# Designing a minibinder for a spider STPR domain

How can a small protein grip a surface where oily leucine and methionine side chains lie among many arginines? It must cover the nonpolar patches while leaving the charges in contact with water or a suitable partner. Our target is the STPR domain-containing protein of Araneus ventricosus, possibly a single domain of it, and our binder is a 91-residue helical miniprotein. All structures and effects here are predictions, with no binding measurements behind them.

Target: MQLTKKATADFQLWQKVARTEEQNNSLLTVMAQRGQKRRAEETEEQRNRGLSDMAQRSQERRAEENRRTKEWLIGQTRRAT

Starting binder: MSEREKRQMLVSLIVNYAEQMELLIDKVTDEKYKSELTRYTDRASDNLIDTLKGYGSALSFEEALKEIKELIKESKEIIKDEVKEWLKKNQ

Structure prediction before any mutation:
């Protein structure tokens, strides 16, 4: 609970870093240009490798963590009997 | 809220996302892996920018805001997990 509240508060503080409209538009332009440059520089292998592999790895790790947590909870219930 | 203010809210979310991802990815010192994470966030940023471009034509403000927030949340969770796992193995 406390760590979740702190993480939320940190995120909100980070989002409240004030920028002018002009600064935001300039940063958006730089961001788009950098992405276009990196995409143009990608090798054929990088282009063919699905970005979904990273998302799938993350999902698999999270599913494994959930399974371990469930097993830990079952073990705690058995012990507390 | 004016159309200009609505657009600037969407732009702010996208720019804040890019800064937050850069800070996370900078924790990774392996240049190959850092490049892989950066490539992922560049593609997510392209999707965010495409969503912003759809605002005012294909998407209402509420639709664009919802889609941008969902893309940011999903992408952040993936990058946080990747960086966390890398740090665990290398520290």
């Amino acid at each position: 609970m406390q760590l979740t509240k702190k993480a939320t508060a940190d995120f909100q503080l980070w989002q409240k870093v004030a920028r002018t409209e002009e600064q935001n538009n300039s940063l958006l332009t730089v961001m788009a240009q950098r992405g276009q440059k990196r995409r143009a520089e990608e090798t054929e292998e990088q282009r063919n490798r699905g970005l979904s592999d990273m998302a799938q790895r993350s999902q698999e790790r999270r599913a494994e963590e959930n399974r371990r947590t469930k097993e830990w909870l079952i073990g705690q219930t058995r012990r507390a009997t | 809220m004016s159309e200009r203010e609505k657009r600037q809210m969407l732009v702010s979310l996208i720019v804040n996302y890019a800064e937050q991802m850069e800070l996370l990815i900078d924790k990774v010192t392996d240049e190959k892996y850092k490049s892989e994470l950066t490539r992922y966030t560049d593609r997510a940023s392209d999707n965010l920018i495409d969503t912003l471009k759809g605002y005012g034509s294909a998407l209402s403000f509420e639709e664009a805001l919802k889609e941008i927030k969902e893309l940011i949340k999903e992408s952040k969770e993936i990058i946080k997990d990747e960086v966390k796992e890398w740090l665990k193995k290398n520290q």

Each design is made from the running best and compared with it. Residues belong to the binder unless marked as the target's.

1. What follows from Ser12 to Leu, Glu36 to Phe and Asp81 to Asn? The design underperforms in silico. Ser12 only grazed the target, but Glu36 in helix 2 and Asp81 in helix 3 formed salt bridges with target Arg57 and Arg61. Losing those charges may matter, though no reliable pose emerges to test the idea.

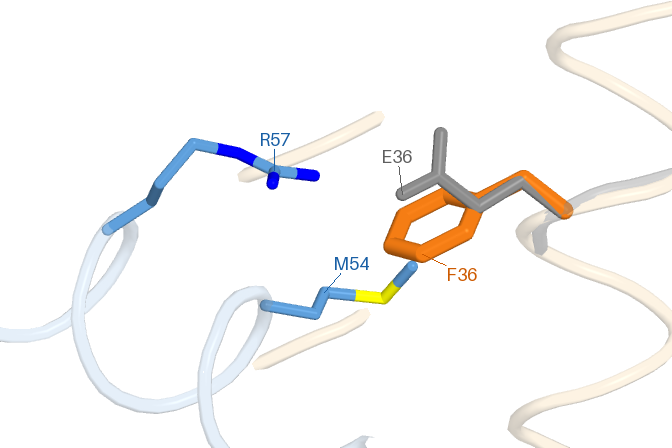
Glu36 to Phe near target Met54 and Arg57, with the variant laid onto the earlier pose (old side chain gray, new orange, target blue). Only one of the repeated predictions is pictured each time, with dashes for its possible hydrogen bonds; the text goes by what most predictions agree on, which may be fewer bonds.

2. What does Val15 to Glu do in helix 1? It is expected to reduce affinity sharply. Valine nestled against target Arg19, Asn24, Leu27 and Leu28. The variant's placement is uncertain, but burying a carboxylate beside leucines is probably costly, even with an arginine nearby.

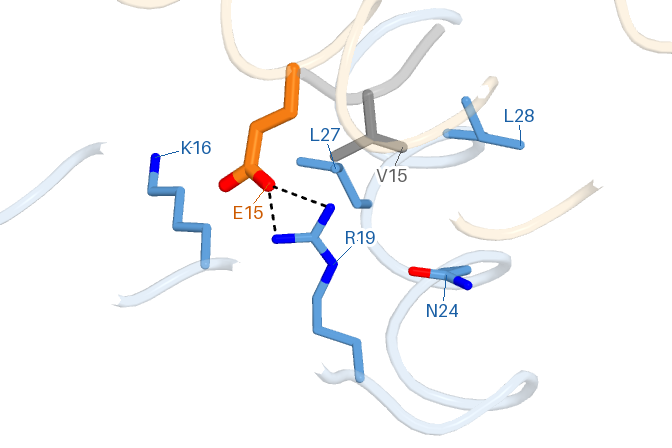
Val15 to Glu among target Arg19, Asn24, Leu27 and Leu28.

3. How do Gln8 to Asn and Leu52 to Met fare? Predicted affinity is essentially unchanged. In helix 1, the shorter amide still rests on target Glu21 and hydrogen-bonds to target Asn24 instead of Asn25, which Arg7 picks up. Residue 52 only brushes target Leu28 either way.

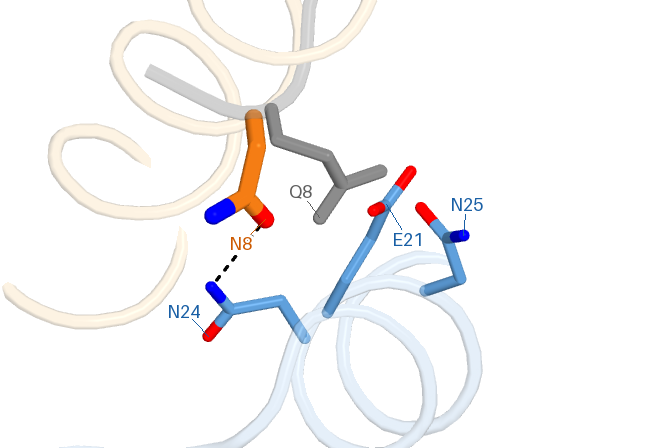
Gln8 to Asn beside target Glu21, Asn24 and Asn25.

4. What about Glu36 to Leu, Asp46 to Trp and Asp81 to Ala? Together they are expected to reduce affinity. These acids paired with target Arg57, Arg39 and Arg61, respectively. Nonpolar replacements cannot form salt bridges, but the modelled pose is unreliable and no single substitution can be blamed.

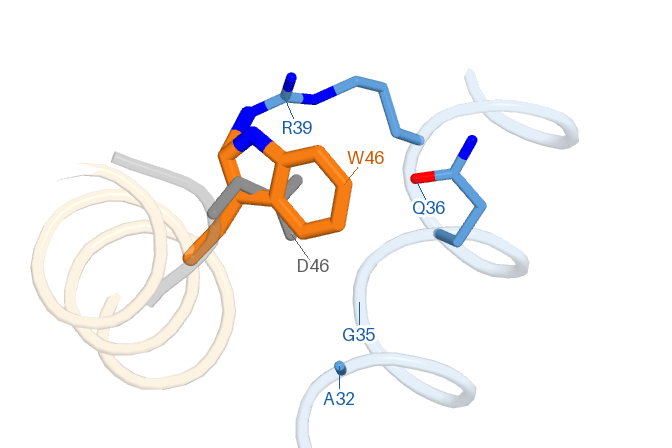
Asp46 to Trp near target Gly35 and Arg39.

5. What comes of Glu19 to Phe, Glu36 to Ile and Glu85 to Ala? This combination underperforms in silico, with no dependable pose. It gives up salt bridges from Glu19 to target Arg19 and Glu36 to target Arg57, and shortens a side chain that lay against target Arg61. Losing Glu36 is common to designs 1, 4 and 5, which is suggestive without isolating it.

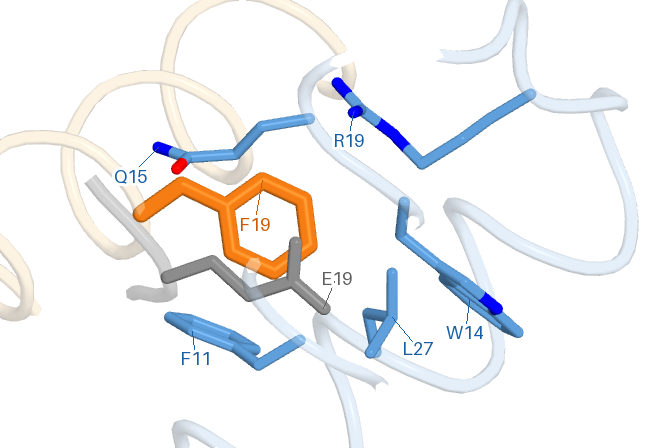
Glu19 to Phe near target Phe11, Trp14 and Arg19.

6. What happens with Gln8 to Leu and Gln20 to Leu in helix 1? Expected affinity falls. Gln20 had no lasting contact, while Gln8 hydrogen-bonded to target Asn25. Leucine cannot bond as glutamine or asparagine does, a plausible cause, although the new pose is uncertain.

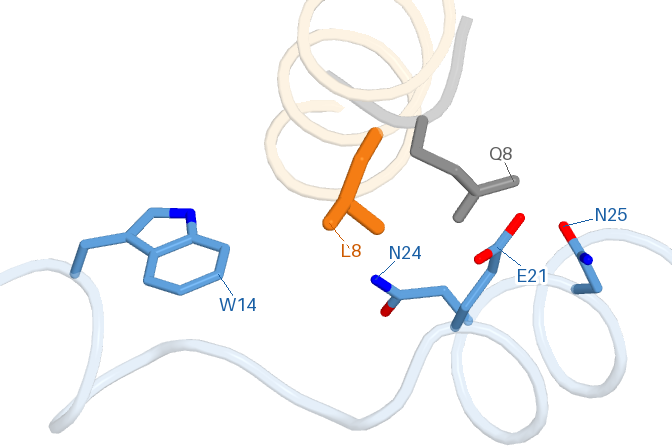
Gln8 to Leu beside target Glu21, Asn24 and Asn25.

7. Where does Asn47 to Asp in helix 2 lead? It is expected to enhance affinity, and becomes the running best. Neither side chain holds a steady target contact. Elsewhere, Ile49 gains target Met31, while Thr38 and Asp42 lose some packing. The contacts offer no clear explanation, though added negative charge may suit this arginine-rich surface.

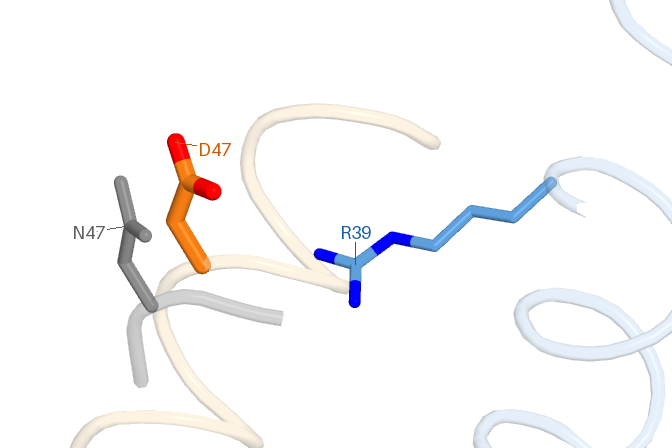
Asn47 to Asp with target Arg39.

8. How do Tyr33 to Ala, Tyr40 to Ile and Asp81 to Ile compare? The variant underperforms in silico and cannot be placed with confidence. Tyr33 was peripheral, but Tyr40 in helix 2 covered target Leu51 and Met54, and Asp81 paired with target Arg62. Isoleucine may cover that nonpolar patch less well than a broad ring.

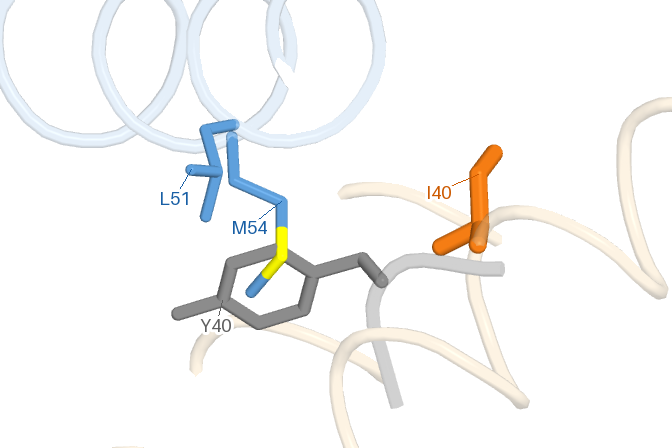
Tyr40 to Ile against target Leu51 and Met54.

9. What results from Glu19 to Leu, Gln20 to Glu and Arg43 to Tyr? The design outperforms the running best in silico and replaces it, carrying all three forward. Arg43 paired with target Glu42 but sat near the like charges of target Arg39 and Arg47. Tyrosine hydrogen-bonds to that glutamate and lies against target Arg38, Arg47 and Leu51, plausibly relieving repulsion. Leu19 trades a salt bridge for packing against target Phe11 and Arg19, while Glu20 makes only glancing contact. Their separate contributions are unknown.

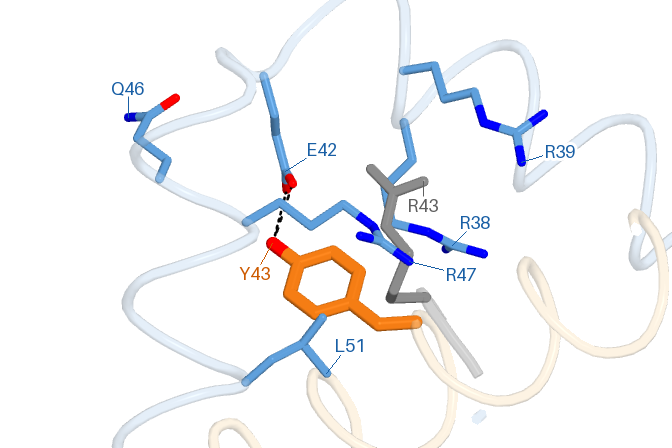
Arg43 to Tyr among target Arg38, Glu42, Arg47 and Leu51.

10. What do Leu52 to Phe and Asp81 to Arg do? Expected affinity holds steady. Phenylalanine rests on target Leu28 as leucine did. Arg81 forfeits the salt bridge to target Arg61, but hydrogen-bonds to target Ser58 and lies along target Arg62 despite their like charges. Glu82 also loses its bridge to target Arg57. An acid at 81 thus seems dispensable.

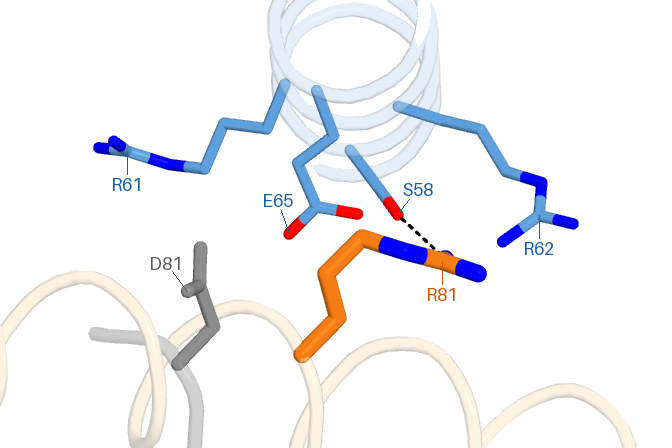
Asp81 to Arg near target Ser58, Arg61 and Arg62.

11. How about Ala44 to Arg and Asp46 to Ala in helix 2? The pair is expected to enhance affinity greatly, and both enter the running best. The local contacts do not explain this: Arg44, unlike the alanine, approaches positively charged target Arg47, and Ala46 surrenders a salt bridge to target Arg38. Perhaps the helices settle better, since Ile14, Arg39 and Asp42 gain packing against target Met31, Arg38 and Arg34, respectively.

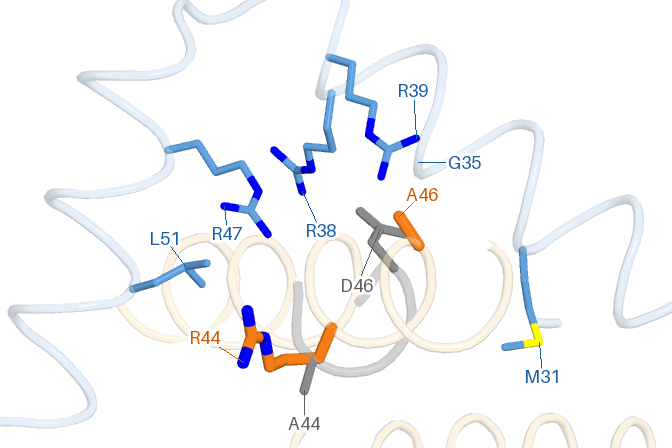
Asp46 to Ala and Ala44 to Arg near target Gly35, Arg38, Arg39 and Arg47.

12. What is the effect of Glu77 to Lys in helix 3? The design performs about equally in silico. Lysine lies against target Arg62, replacing a salt bridge with like charges, while Tyr43 loses target Leu51 and Asp81 loses target Ser58. The bridge apparently contributes little.

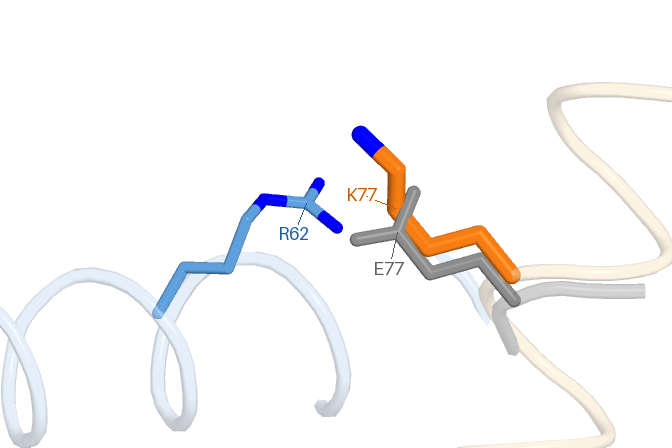
Glu77 to Lys beside target Arg62.

13. What changes with Leu23 to Lys, Thr41 to Phe and Leu48 to Met? Predicted affinity hardly moves. Residue 23 loses its packing on target Phe11, while Phe41 gains packing on target Arg34, which also pairs with Glu22. Residue 48 still has no steady contact. Gains and losses may cancel.

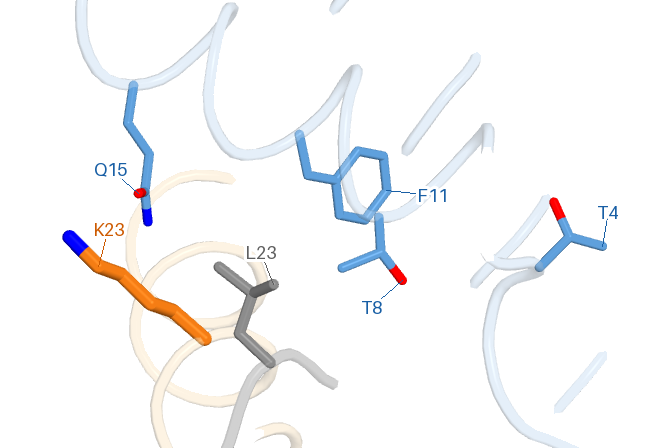
Leu23 to Lys near target Phe11 and Gln15.

14. How do Asp50 to Pro, Ile78 to Tyr and Ile79 to Pro fare? They underperform by a wide margin in silico, and the pose shifts. Asp50's salt bridge to target Arg39 disappears. Ile78 fitted against target Met54, Ala55 and Ser58, whereas tyrosine meets target Met54 and Arg57. Leu37 and Tyr40 also lose nonpolar contacts. Proline cannot donate a backbone hydrogen bond, so distortion of helices 2 and 3 may contribute.

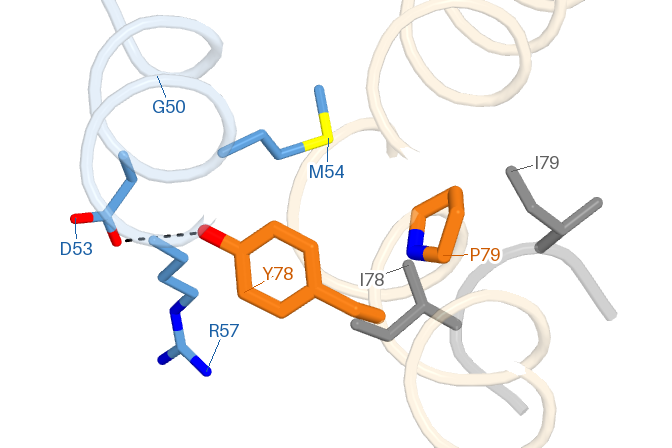
Ile78 to Tyr and Ile79 to Pro near target Met54 and Arg57, with the old binder laid onto the new pose.

15. What follows from Ala18 to Gly with Glu77 to Lys? No real change in affinity is expected. Glycine in helix 1 nearly loses touch with target Met31, Leu19 gains contact with target Phe11, and Lys77 again lies against target Arg62. The alanine's methyl group seems a minor contributor.

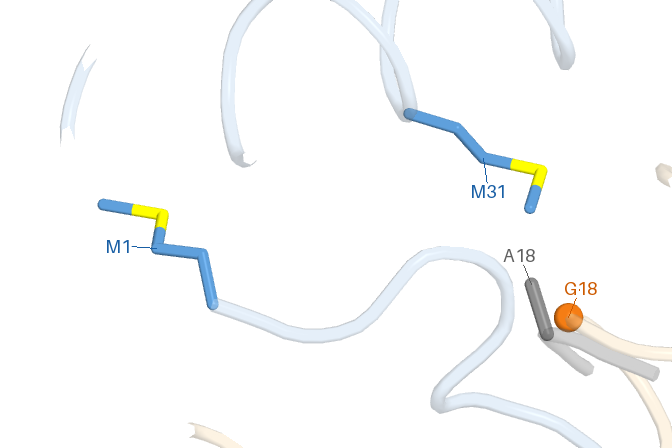
Ala18 to Gly near target Met1 and Met31.

16. What about Gln8 to Asn, Asn16 to Asp and Ser35 to Asp? The result is level with the running best in silico. Asn8 hydrogen-bonds to target Glu21 in place of Asn25, and Asp16 and Asp35 form new salt bridges to target Arg19 and Arg38. Such pairs may barely repay the cost of displacing water.

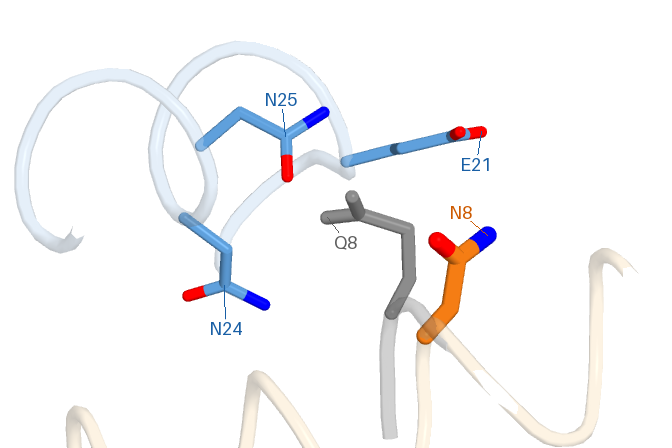
Gln8 to Asn with target Glu21, Asn24 and Asn25.

17. What does Glu77 to Gln do? It leaves expected affinity much as it was. The neutral amide scarcely reaches target Arg62, and Tyr43 loses target Leu51. As with lysine, the salt bridge seems expendable.

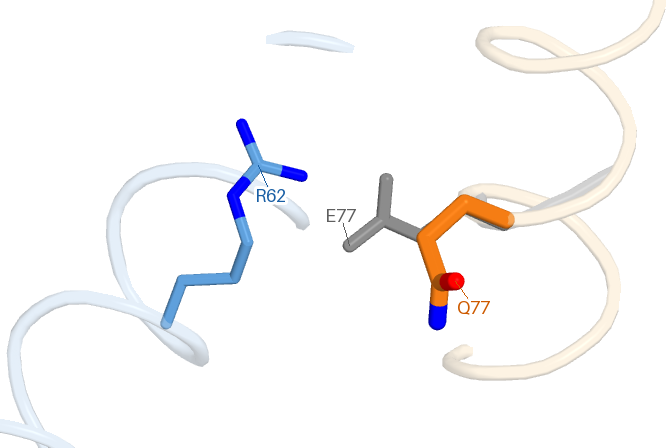
Glu77 to Gln beside target Arg62.

18. How does Glu77 to Leu compare? It is roughly a tie in silico. Leucine leans on target Arg62 without pairing charges, and Glu36 gains packing on target Met54. Acidic, basic, polar and nonpolar side chains all appear acceptable at 77.

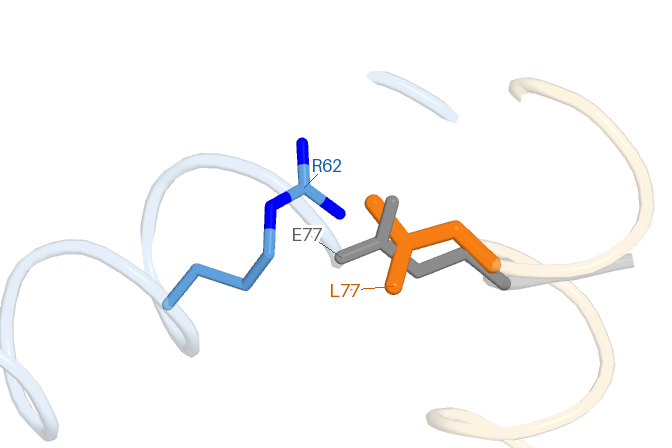
Glu77 to Leu beside target Arg62.

19. What comes of Leu23 to Tyr, Arg39 to Tyr and Asp50 to His? A steep drop in affinity is expected. In helix 2, Tyr39 keeps the packing but loses arginine's salt bridge to target Glu42 and its hydrogen bond to the backbone of target Gln46. His50 loses target Arg39, Tyr23 loses target Phe11, and Asp47's bridge to target Arg47 also goes. Since design 13 tolerated losing Leu23, the polar losses are likelier causes.

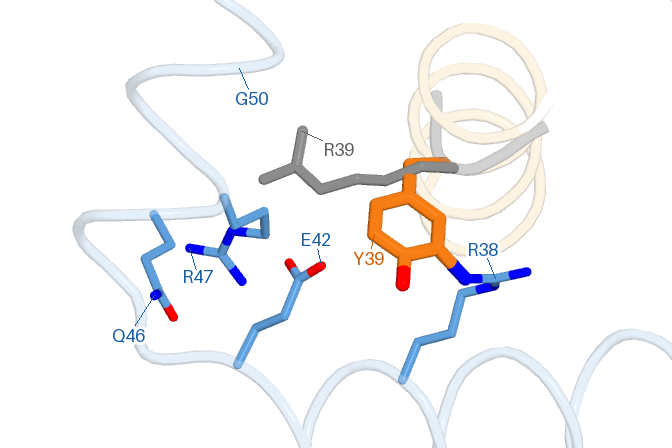
Arg39 to Tyr near target Arg38, Glu42 and Gln46.

The overall best is design 11, which far outperforms the start in silico and has a confidently predicted interface. It carries Glu19 to Leu, Gln20 to Glu, Arg43 to Tyr, Ala44 to Arg, Asp46 to Ala and Asn47 to Asp.

Final binder: MSEREKRQMLVSLIVNYALEMELLIDKVTDEKYKSELTRYTDYRSADLIDTLKGYGSALSFEEALKEIKELIKESKEIIKDEVKEWLKKNQ

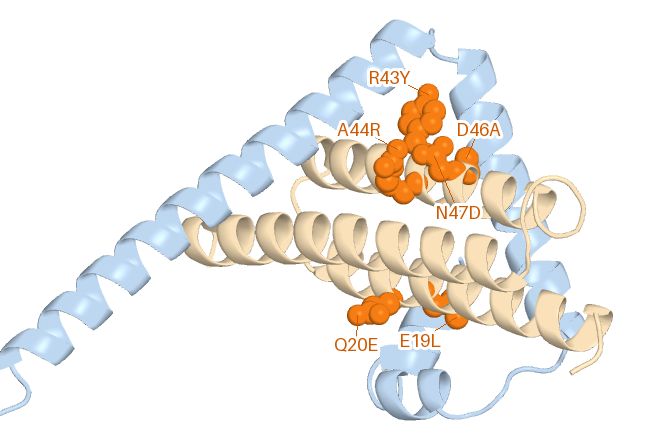
The final complex, with the target pale blue, the binder pale orange and side chains that differ from the start as orange spheres.

What does this target want? The predictions favor nonpolar cover for two patches. Val11, Ile14, Val15 and Ile49 meet the one around target Leu27, Leu28 and Met31, while Leu37, Tyr40 and Ile78 meet the one around target Leu51 and Met54.

Around these, the models favor selected polar partners: an amide at 8, arginine at 39 for target Glu42, and acids at 36, 42, 47 and 50 for the target's arginines. They also favor Leu19 with Glu20 and Tyr43, and Arg44 with Ala46, each supported only as a group. Positions 52 and 77 look permissive, and extra salt bridges need not raise predicted affinity.

Above all, the predictions argue against a buried charge at 15. With less certainty, they also warn against prolines in the helices and against stripping several interface acids at once.